Biochemist: The target is a DUF2190 family protein from Leptospira.

Its sequence is: MAKIIIDPQPGEEPQAQVTAPVGGLVKGQVIKSGNILYAAYAYGKAGETVTAHLEAIKAFGTKSNPADVFAQFDTLYWAGDGSGLTKTASGNTKCGIALEASAANETEVRFRFNGLLGI

The starting minibinder is: QNDLPRNPDGTPSDEALAAFIREQATESKKFKSASTREDLIEMRKFFQDNYGAKHSALIDRVMDEYLQ

Structure prediction before any mutation:
Amino acid sequence: MAKIIIDPQPGEEPQAQVTAPVGGLVKGQVIKSGNILYAAYAYGKAGETVTAHLEAIKAFGTKSNPADVFAQFDTLYWAGDGSGLTKTASGNTKCGIALEASAANETEVRFRFNGLLGI
Amino acid sequence: QNDLPRNPDGTPSDEALAAFIREQATESKKFKSASTREDLIEMRKFFQDNYGAKHSALIDRVMDEYLQ
């Protein structure tokens, strides 16, 4: 499962309380809710209230294709099929920028997450 | 969506649940930024909360492979 794992910063984390859907939420699971994305900050069973991040200064995200090469400051999109982060804009949801390069042998990227760019 | 293939009685099959648990535990080991053991303990609680009514022994057996 593609994930966004938050590295929390003290004192100012943009968060929301969300209701876990059928099957629950796993930590780092990404949900598109209307025009926004959120990343679950914890595990939650179906119907449970779960804290989710709407933004994060520092996160690690799954690359949709591990062979993709990301440059520092590339614009990143969450794939419409939920497979992870891509540089391809069409059909996908803008959600941040790469904070570091991610080489073809790396399955994840360190990035600034913003789930609010679709509003 | 974490909706699993279900038996006729509406519960997930043993195979589907075991595959999901192994996928999640394997992913937890691969993420650079996570404390794997702490995450696996939380993950076991999640599986027991969601599926433990019928699959408690299966969940513990599969999770013990990763918590050794």
């Amino acid at each position: 499962m593609a994930k966004i794992i938050i590295d929390p910063q003290p004192g100012e984390e943009p968060q929301a309380q969300v209701t876990a859907p059928v099957g629950g939420l796993v930590k780092g699971q990404v949900i598109k809710s209307g025009n926004i994305l959120y990343a679950a900050y914890a595990y939650g069973k179906a119907g449970e209230t779960v804290t989710a991040h709407l933004e994060a200064i520092k996160a690690f995200g799954t690359k949709s294709n591990p062979a993709d090469v990301f440059a520092q400051f590339d614009t990143l999109y969450w794939a419409g099929d939920g497979s992870g982060l891509t540089k391809t804009a069409s059909g996908n949801t803008k959600c941040g920028i790469a904070l570091e390069a991610s080489a073809a042998n790396e399955t994840e990227v360190r990035f600034r997450f913003n789930g609010l760019l679709g509003i | 969506q974490n909706d699993l293939p279900r038996n006729p009685d509406g519960t997930p099959s043993d195979e589907a649940l075991a595959a999901f648990i192994r996928e999640q535990a394997t992913e937890s080991k691969k993420f650079k930024s996570a404390s794997t053991r702490e995450d696996l303990i939380e993950m076991r609680k999640f599986f027991q909360d969601n599926y433990g009514a019928k699959h408690s022994a299966l969940i513990d057996r599969v999770m013990d492979e990763y918590l050794q």

Structural biologist: All structures and binding outcomes here are computed predictions, not measurements.

Biochemist: In the binder's first helix, Gln24 hydrogen-bonds to target Lys3 and rests against target Val26. Does p.Gln24Leu impair binding?

Structural biologist: No, predicted binding is left about intact. Leucine gives up the hydrogen bond but touches target Met1 and Val26, so nonpolar contact may offset the loss. Only improvements are carried forward, and the starting design remains the incumbent.

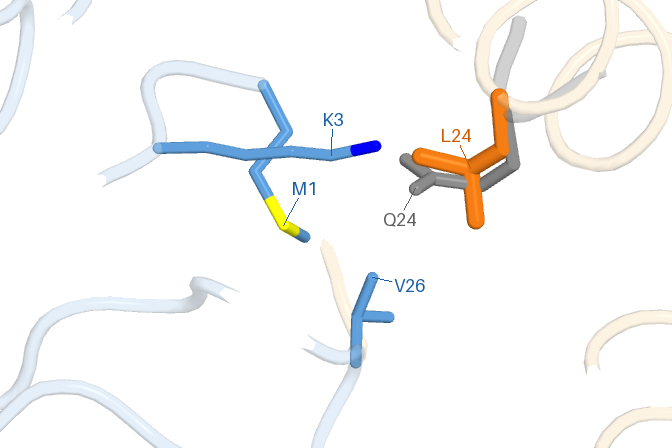
The p.Gln24Leu site, with the old side chain gray, the new one orange, and target Met1, Lys3 and Val26 blue. Each close-up shows one of several predicted models, with close polar atoms joined by dashes; some don't hold up in repeat predictions, and the text doesn't count them.

Biochemist: In the second helix, binder Glu42 forms a salt bridge with target Lys27 and leans on target Tyr43, while binder Tyr51 grazes target Gly23. How does p.Glu42Tyr/p.Tyr51Lys fare against the incumbent?

Structural biologist: It fares far worse in the prediction, with no reliable placement on the target. Losing the acid beside target Lys27 is a plausible cause, though either mutation could be responsible.

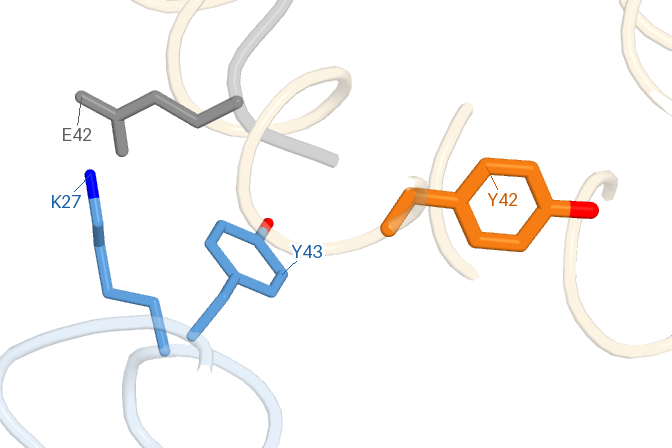
The p.Glu42Tyr mutation overlaid on the incumbent's pose, near target Lys27 and Tyr43.

Biochemist: The p.Asp3Val/p.Phe31Tyr/p.Glu42Leu mutant changes that same glutamate and two binder loop residues: Asp3, which brushes target Val22, and Phe31, which nestles against target Lys3, Ile5, Phe60 and Glu108. Does it bind more poorly, as my colleague thinks?

Structural biologist: Yes, predicted binding is much poorer, and no dependable complex emerges. The salt bridge from binder position 42 becomes impossible, and tyrosine's hydroxyl may be awkward to bury, but these effects cannot be separated.

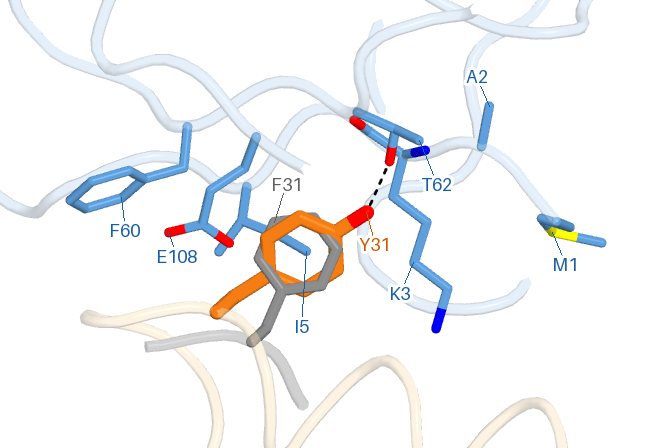
The p.Phe31Tyr site, with target residues including Lys3, Ile5, Phe60 and Glu108.

Biochemist: Binder Glu23, in the first helix, hydrogen-bonds to the backbone of target Met1. Changing it alongside binder Phe31 and Glu42 gives p.Glu23Gln/p.Phe31Val/p.Glu42Asn. Does that weaken or strengthen the grip?

Structural biologist: It greatly weakens the modelled grip, leaving the new contacts uncertain. Valine may be too short to reach around target Ile5, and both amides remove negative charges from the interface.

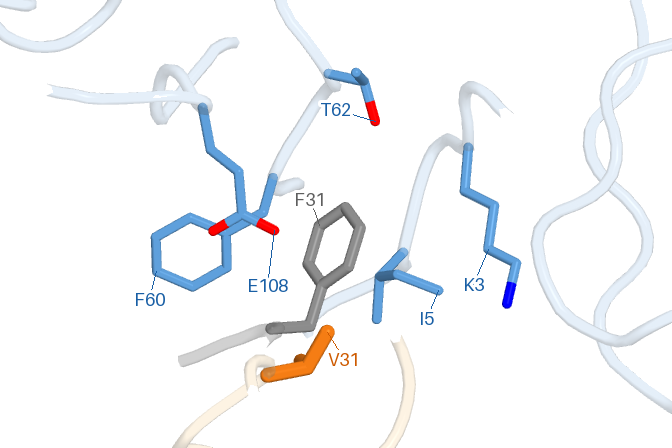
The p.Phe31Val site amid target Lys3, Ile5, Phe60, Thr62 and Glu108.

Biochemist: In the first helix, binder Glu27 touches target Met1, hydrogen-bonds to its backbone and pairs with target Lys3. In the second, binder Asp39 pairs with target Lys27 and both touches and hydrogen-bonds to target Tyr43. How does binding shift, if at all, with p.Glu27Val/p.Asp39Gln?

Structural biologist: It is predicted to shift sharply downward. The binder has no convincing docked position, probably because neither neutral replacement can form a salt bridge with a target lysine.

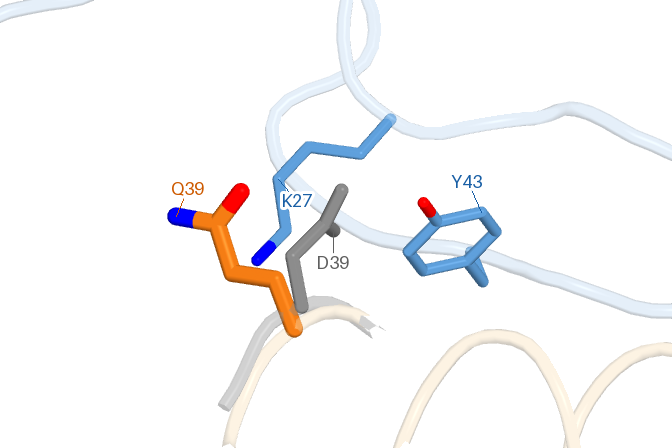
The p.Asp39Gln mutation overlaid on the incumbent's pose, beside target Lys27 and Tyr43.

Biochemist: Binder loop residue Lys32 forms a salt bridge with target Glu106 and lies against target Glu108. Does p.Glu27Lys/p.Lys32Ser/p.Tyr51Trp, which also revisits two earlier positions, impair binding?

Structural biologist: Yes, computed binding is severely impaired, with no trustworthy arrangement. The new lysine may repel target Lys3, serine cannot replace the ion pair, and tryptophan adds bulk. Any of these could contribute.

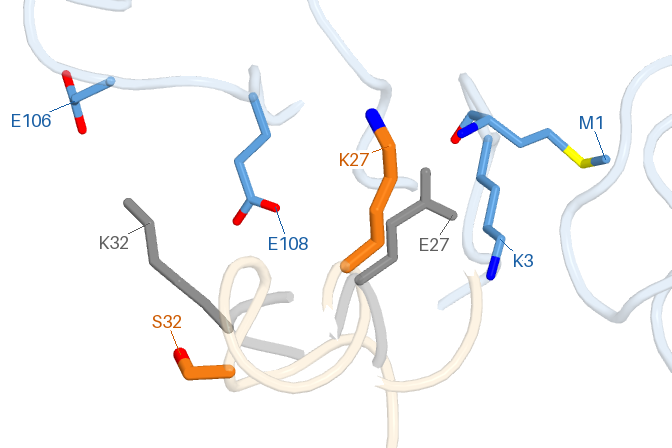
The p.Glu27Lys/p.Lys32Ser mutations overlaid on the incumbent's pose, with target Met1, Lys3, Glu106 and Glu108.

Biochemist: Back at binder Gln24, which contacts target Lys3 and Val26, how does p.Gln24His fare?

Structural biologist: It is predicted to fare far worse, and its position on the target is unresolved. Losing glutamine's hydrogen bond cannot be the whole explanation, since leucine is tolerated. Perhaps the rigid, polar ring fits poorly beside target Val26.

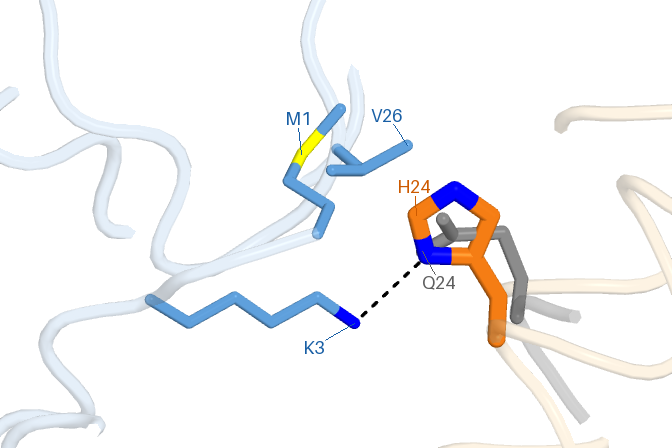
The p.Gln24His site beside target Met1, Lys3 and Val26.

Biochemist: Binder Phe46, in the second helix, lies across target Gly24, Leu25, Val26, Tyr43 and Gly44. It changes with binder Gln24 and Asp39 in p.Gln24Arg/p.Asp39Glu/p.Phe46His. Is my colleague right to expect poorer binding?

Structural biologist: Yes, the prediction is far poorer and offers no credible pose. Histidine probably covers that largely nonpolar patch less well. However, arginine also brings positive charge near target Lys3, and glutamate may overshoot aspartate's partners.

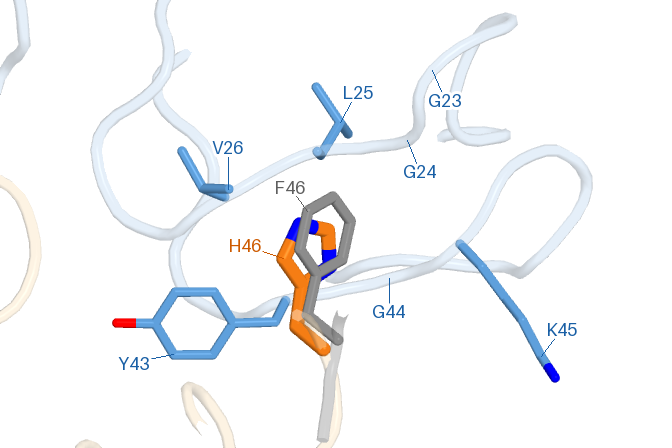
The p.Phe46His site, with target residues including Gly24, Leu25, Val26 and Tyr43.

Biochemist: Further along that helix, binder Asn50 touches target Lys45 and hydrogen-bonds to the backbone of target Ala46. Does p.Glu27Arg/p.Asn50Asp, which also replaces the acid facing target Lys3, weaken or strengthen the grip?

Structural biologist: It weakens the expected grip drastically, and no contacts can be assigned reliably. Arginine reverses the charge beside target Lys3, while aspartate lacks the amide hydrogens that asparagine may donate to the target backbone.

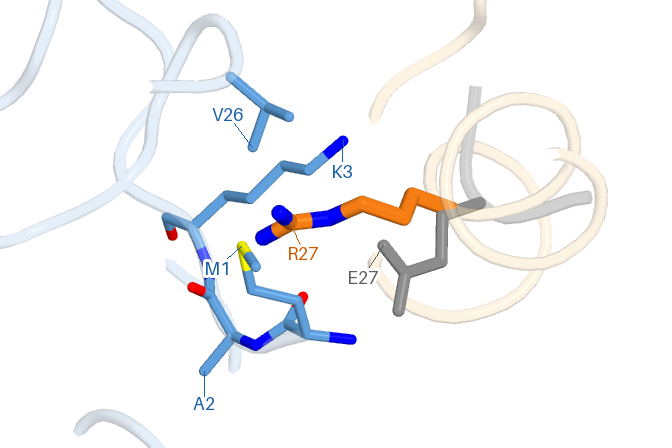
The p.Glu27Arg mutation overlaid on the incumbent's pose, near target Met1, Ala2, Lys3 and Val26.

Biochemist: Binder Met43, also in the second helix, sits against target Tyr43. How does binding shift with p.Met43Phe?

Structural biologist: It shifts steeply downward in the prediction, leaving no well-defined complex. This lone mutation suggests that flexible methionine fits a space where a rigid ring cannot.

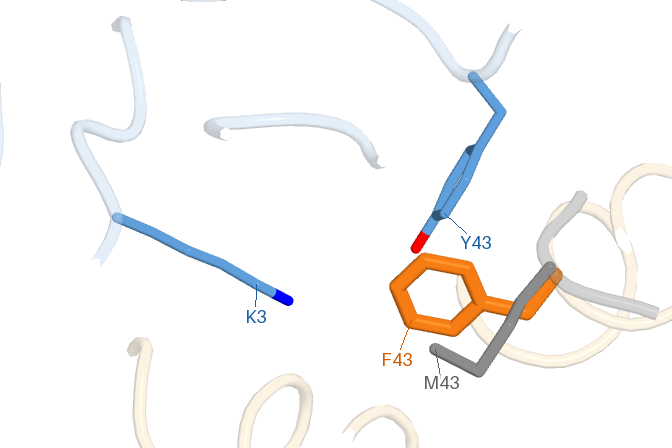
The p.Met43Phe mutation overlaid on the incumbent's pose, with target Lys3 and Tyr43.

Biochemist: Binder Glu27 engages both Met1 and Lys3 of the target. Does p.Glu27Ile alone impair binding?

Structural biologist: Yes, predicted binding is impaired. Isoleucine still touches target Lys3, but the salt bridge and the contacts with target Met1 disappear. Nonpolar contact apparently cannot replace the carboxylate's bonds.

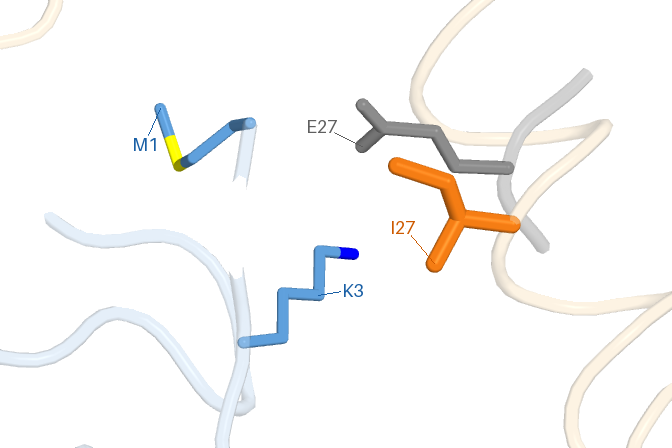
The p.Glu27Ile site beside target Met1 and Lys3.

Biochemist: Binder Ala16, in the first helix, and binder loop residues Ser33 and Ala34 make no consistent target contact. How does p.Ala16Asp/p.Ser33Gly/p.Ala34Gln fare against the incumbent, still the starting design?

Structural biologist: It fares better in the prediction and becomes the incumbent. Binder Gly33 grazes target Phe60, binder Gln34 lightly touches target Ile5 and Lys27, and binder Asp16 has no steady partner. Such faint contacts hardly explain the gain. Glycine might help the loop settle, but no single mutation can be credited.

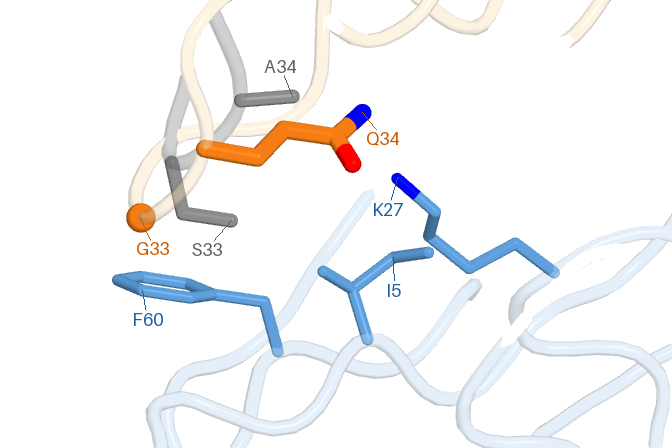
The p.Ser33Gly/p.Ala34Gln sites near target Ile5, Lys27 and Phe60.

Biochemist: On this background, p.Glu27Trp replaces the acid bonded to target Met1 and Lys3. Does it bind more poorly, as my colleague suspects?

Structural biologist: Yes, modelled binding is poorer. Tryptophan rests on target Met1 but makes neither the backbone hydrogen bond nor the salt bridge. As with isoleucine, the missing polar bonds are the likely cost.

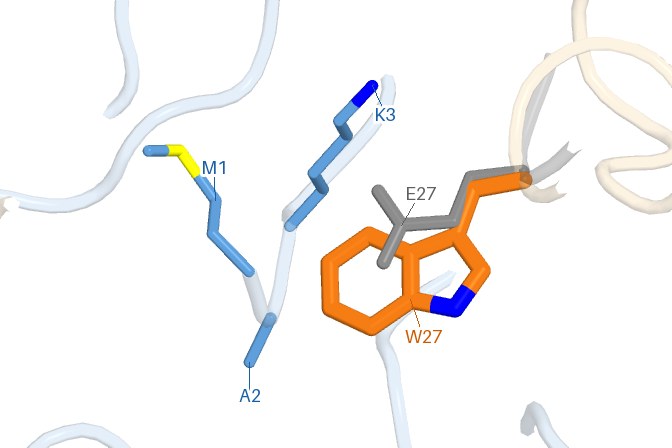
The p.Glu27Trp site beside target Met1, Ala2 and Lys3.

Biochemist: Binder Phe31 here contacts target Lys3, Ile5, Phe60, Gly61 and Glu108. In the second helix, binder Glu42 still pairs with target Lys27, and binder Asp49 touches target Lys45. Does p.Phe31Met/p.Glu42Asp/p.Asp49Glu weaken or strengthen the grip?

Structural biologist: It greatly weakens the computed grip, and the docking becomes uncertain. Every charge is preserved, so the acids' altered reach or methionine's different shape may be responsible.

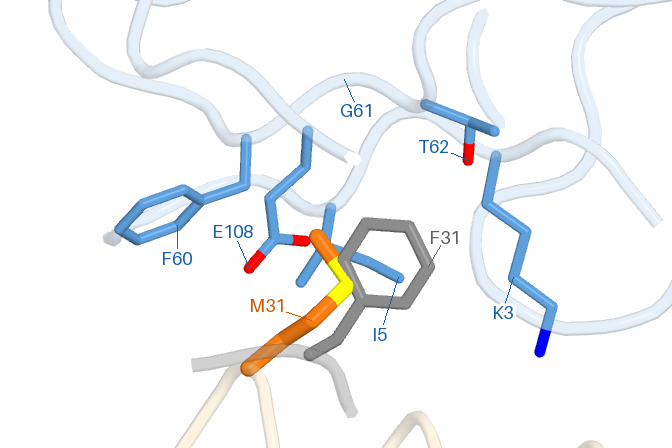
The p.Phe31Met site, with target residues including Lys3, Ile5, Phe60 and Glu108.

Biochemist: How does binding shift with p.Asp49Tyr alone, at the position touching target Lys45?

Structural biologist: Predicted binding shifts far downward, although tyrosine keeps that contact and adds a hydrogen bond to the lysine. Elsewhere, binder Glu42 loses its salt bridge to target Lys27, binder Phe46 leaves target Gly24, and binder Asn50 loses its bond to the backbone of target Ala46. The larger ring seems to make a local gain by displacing the helix.

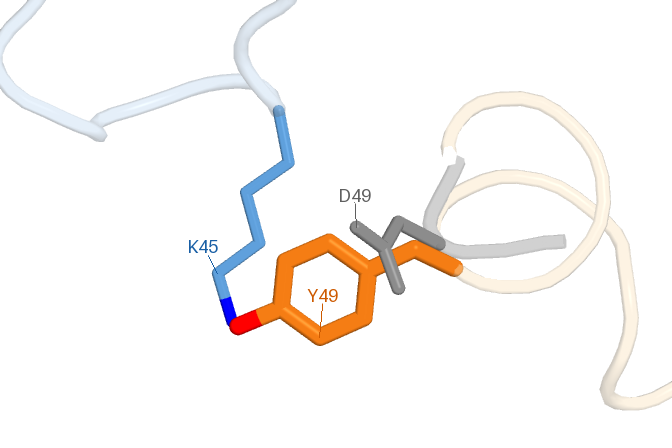
The p.Asp49Tyr site beside target Lys45.

Biochemist: In the present incumbent, binder Gln24 hydrogen-bonds to target Lys3 without resting on target Val26. Does p.Gln24Leu impair binding here?

Structural biologist: No, it improves predicted binding and is carried forward. Leucine trades the hydrogen bond for nonpolar contact with target Val26. The same mutation is about neutral in the starting design, perhaps because glutamine already reaches that valine there.

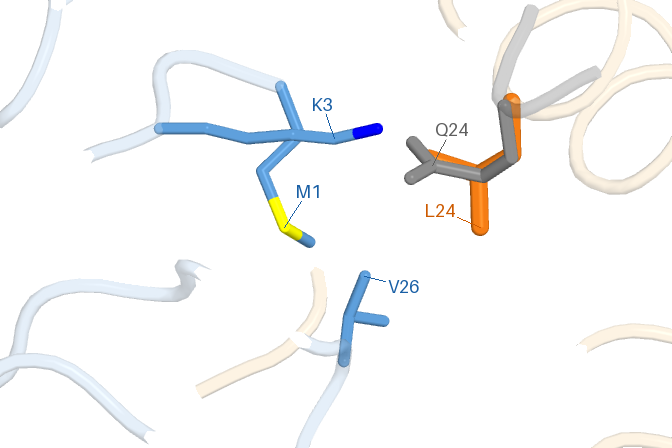
The p.Gln24Leu site with target Met1, Lys3 and Val26.

Biochemist: In the binder's loops, Asp3 now has no steady target contact, while Phe31 lies against target Ile5, Phe60 and Glu108. How does p.Asp3Asn/p.Phe31Leu fare?

Structural biologist: It is predicted to fare better, and both mutations are kept. Binder Asn3 has no steady partner either, while binder Leu31 contacts target Lys3 and Ile5. Leucine may fit this nonpolar spot more comfortably, though the charge removed at binder position 3 could also matter.

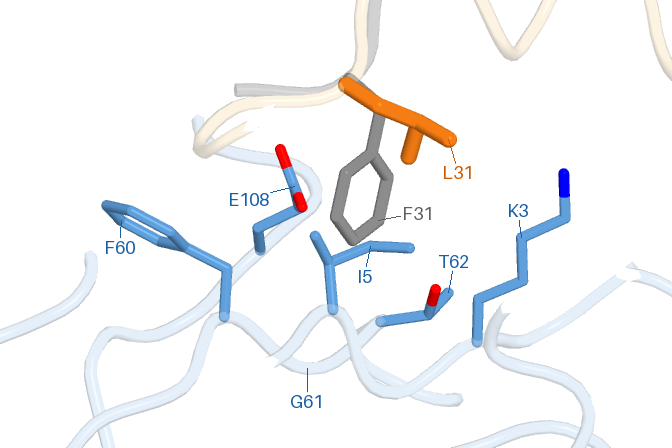
The p.Phe31Leu site, with target residues including Lys3, Ile5, Phe60 and Glu108.

Biochemist: Which design is best overall?

Structural biologist: The one carrying p.Asp3Asn/p.Ala16Asp/p.Gln24Leu/p.Phe31Leu/p.Ser33Gly/p.Ala34Gln. It is predicted to bind far better than the start, with a confidently modelled interface.

Its sequence is: QNNLPRNPDGTPSDEDLAAFIRELATESKKLKGQSTREDLIEMRKFFQDNYGAKHSALIDRVMDEYLQ

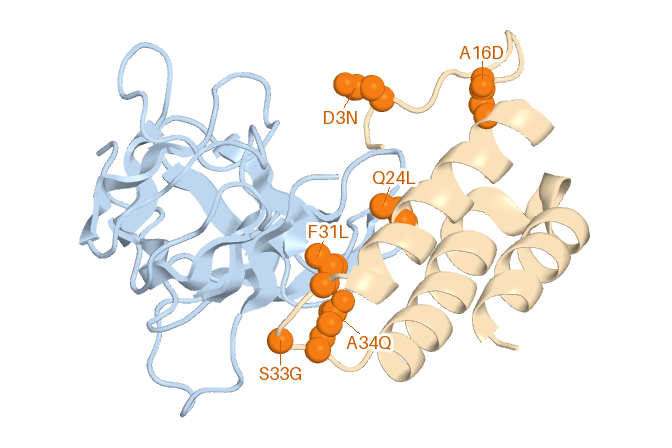
The whole final complex, with the target pale blue, the binder pale orange and the side chains that differ from the start as orange spheres.

Biochemist: What does this target want from a binder?

Structural biologist: On the first helix, the predictions favor an acid at binder position 27, where glutamate engages target Lys3 and joins binder Glu23 in bonding to the backbone of target Met1. Nonpolar contacts lie alongside, with binder Phe20 on target Met1 and binder Leu24 on target Val26.

In the loop, they favor binder Leu31, Gly33 and Gln34 around target Ile5, though none is tested alone. Binder Lys32 supplies a positive charge for target Glu106, lies against target Phe60 and Glu108, and bonds to the latter through its backbone.

On the second helix, they favor keeping the binder's acids Asp39 and Glu42 at target Lys27 and Tyr43, its flexible Met43 against target Tyr43, and its aromatic Phe46 across target Gly24, Leu25, Val26 and Tyr43. The binder's compact, polar Asp49 and Asn50 meet target Lys45, with the asparagine bonding to the backbone of target Ala46. Much of this support comes from combined mutations.

The clearest things to avoid come from single mutations in the binder: histidine at 24, isoleucine or tryptophan at 27, phenylalanine at 43 and tyrosine at 49. Overall, the predictions favor preserving the salt bridges and refining the nearby nonpolar fit without adding bulky rings.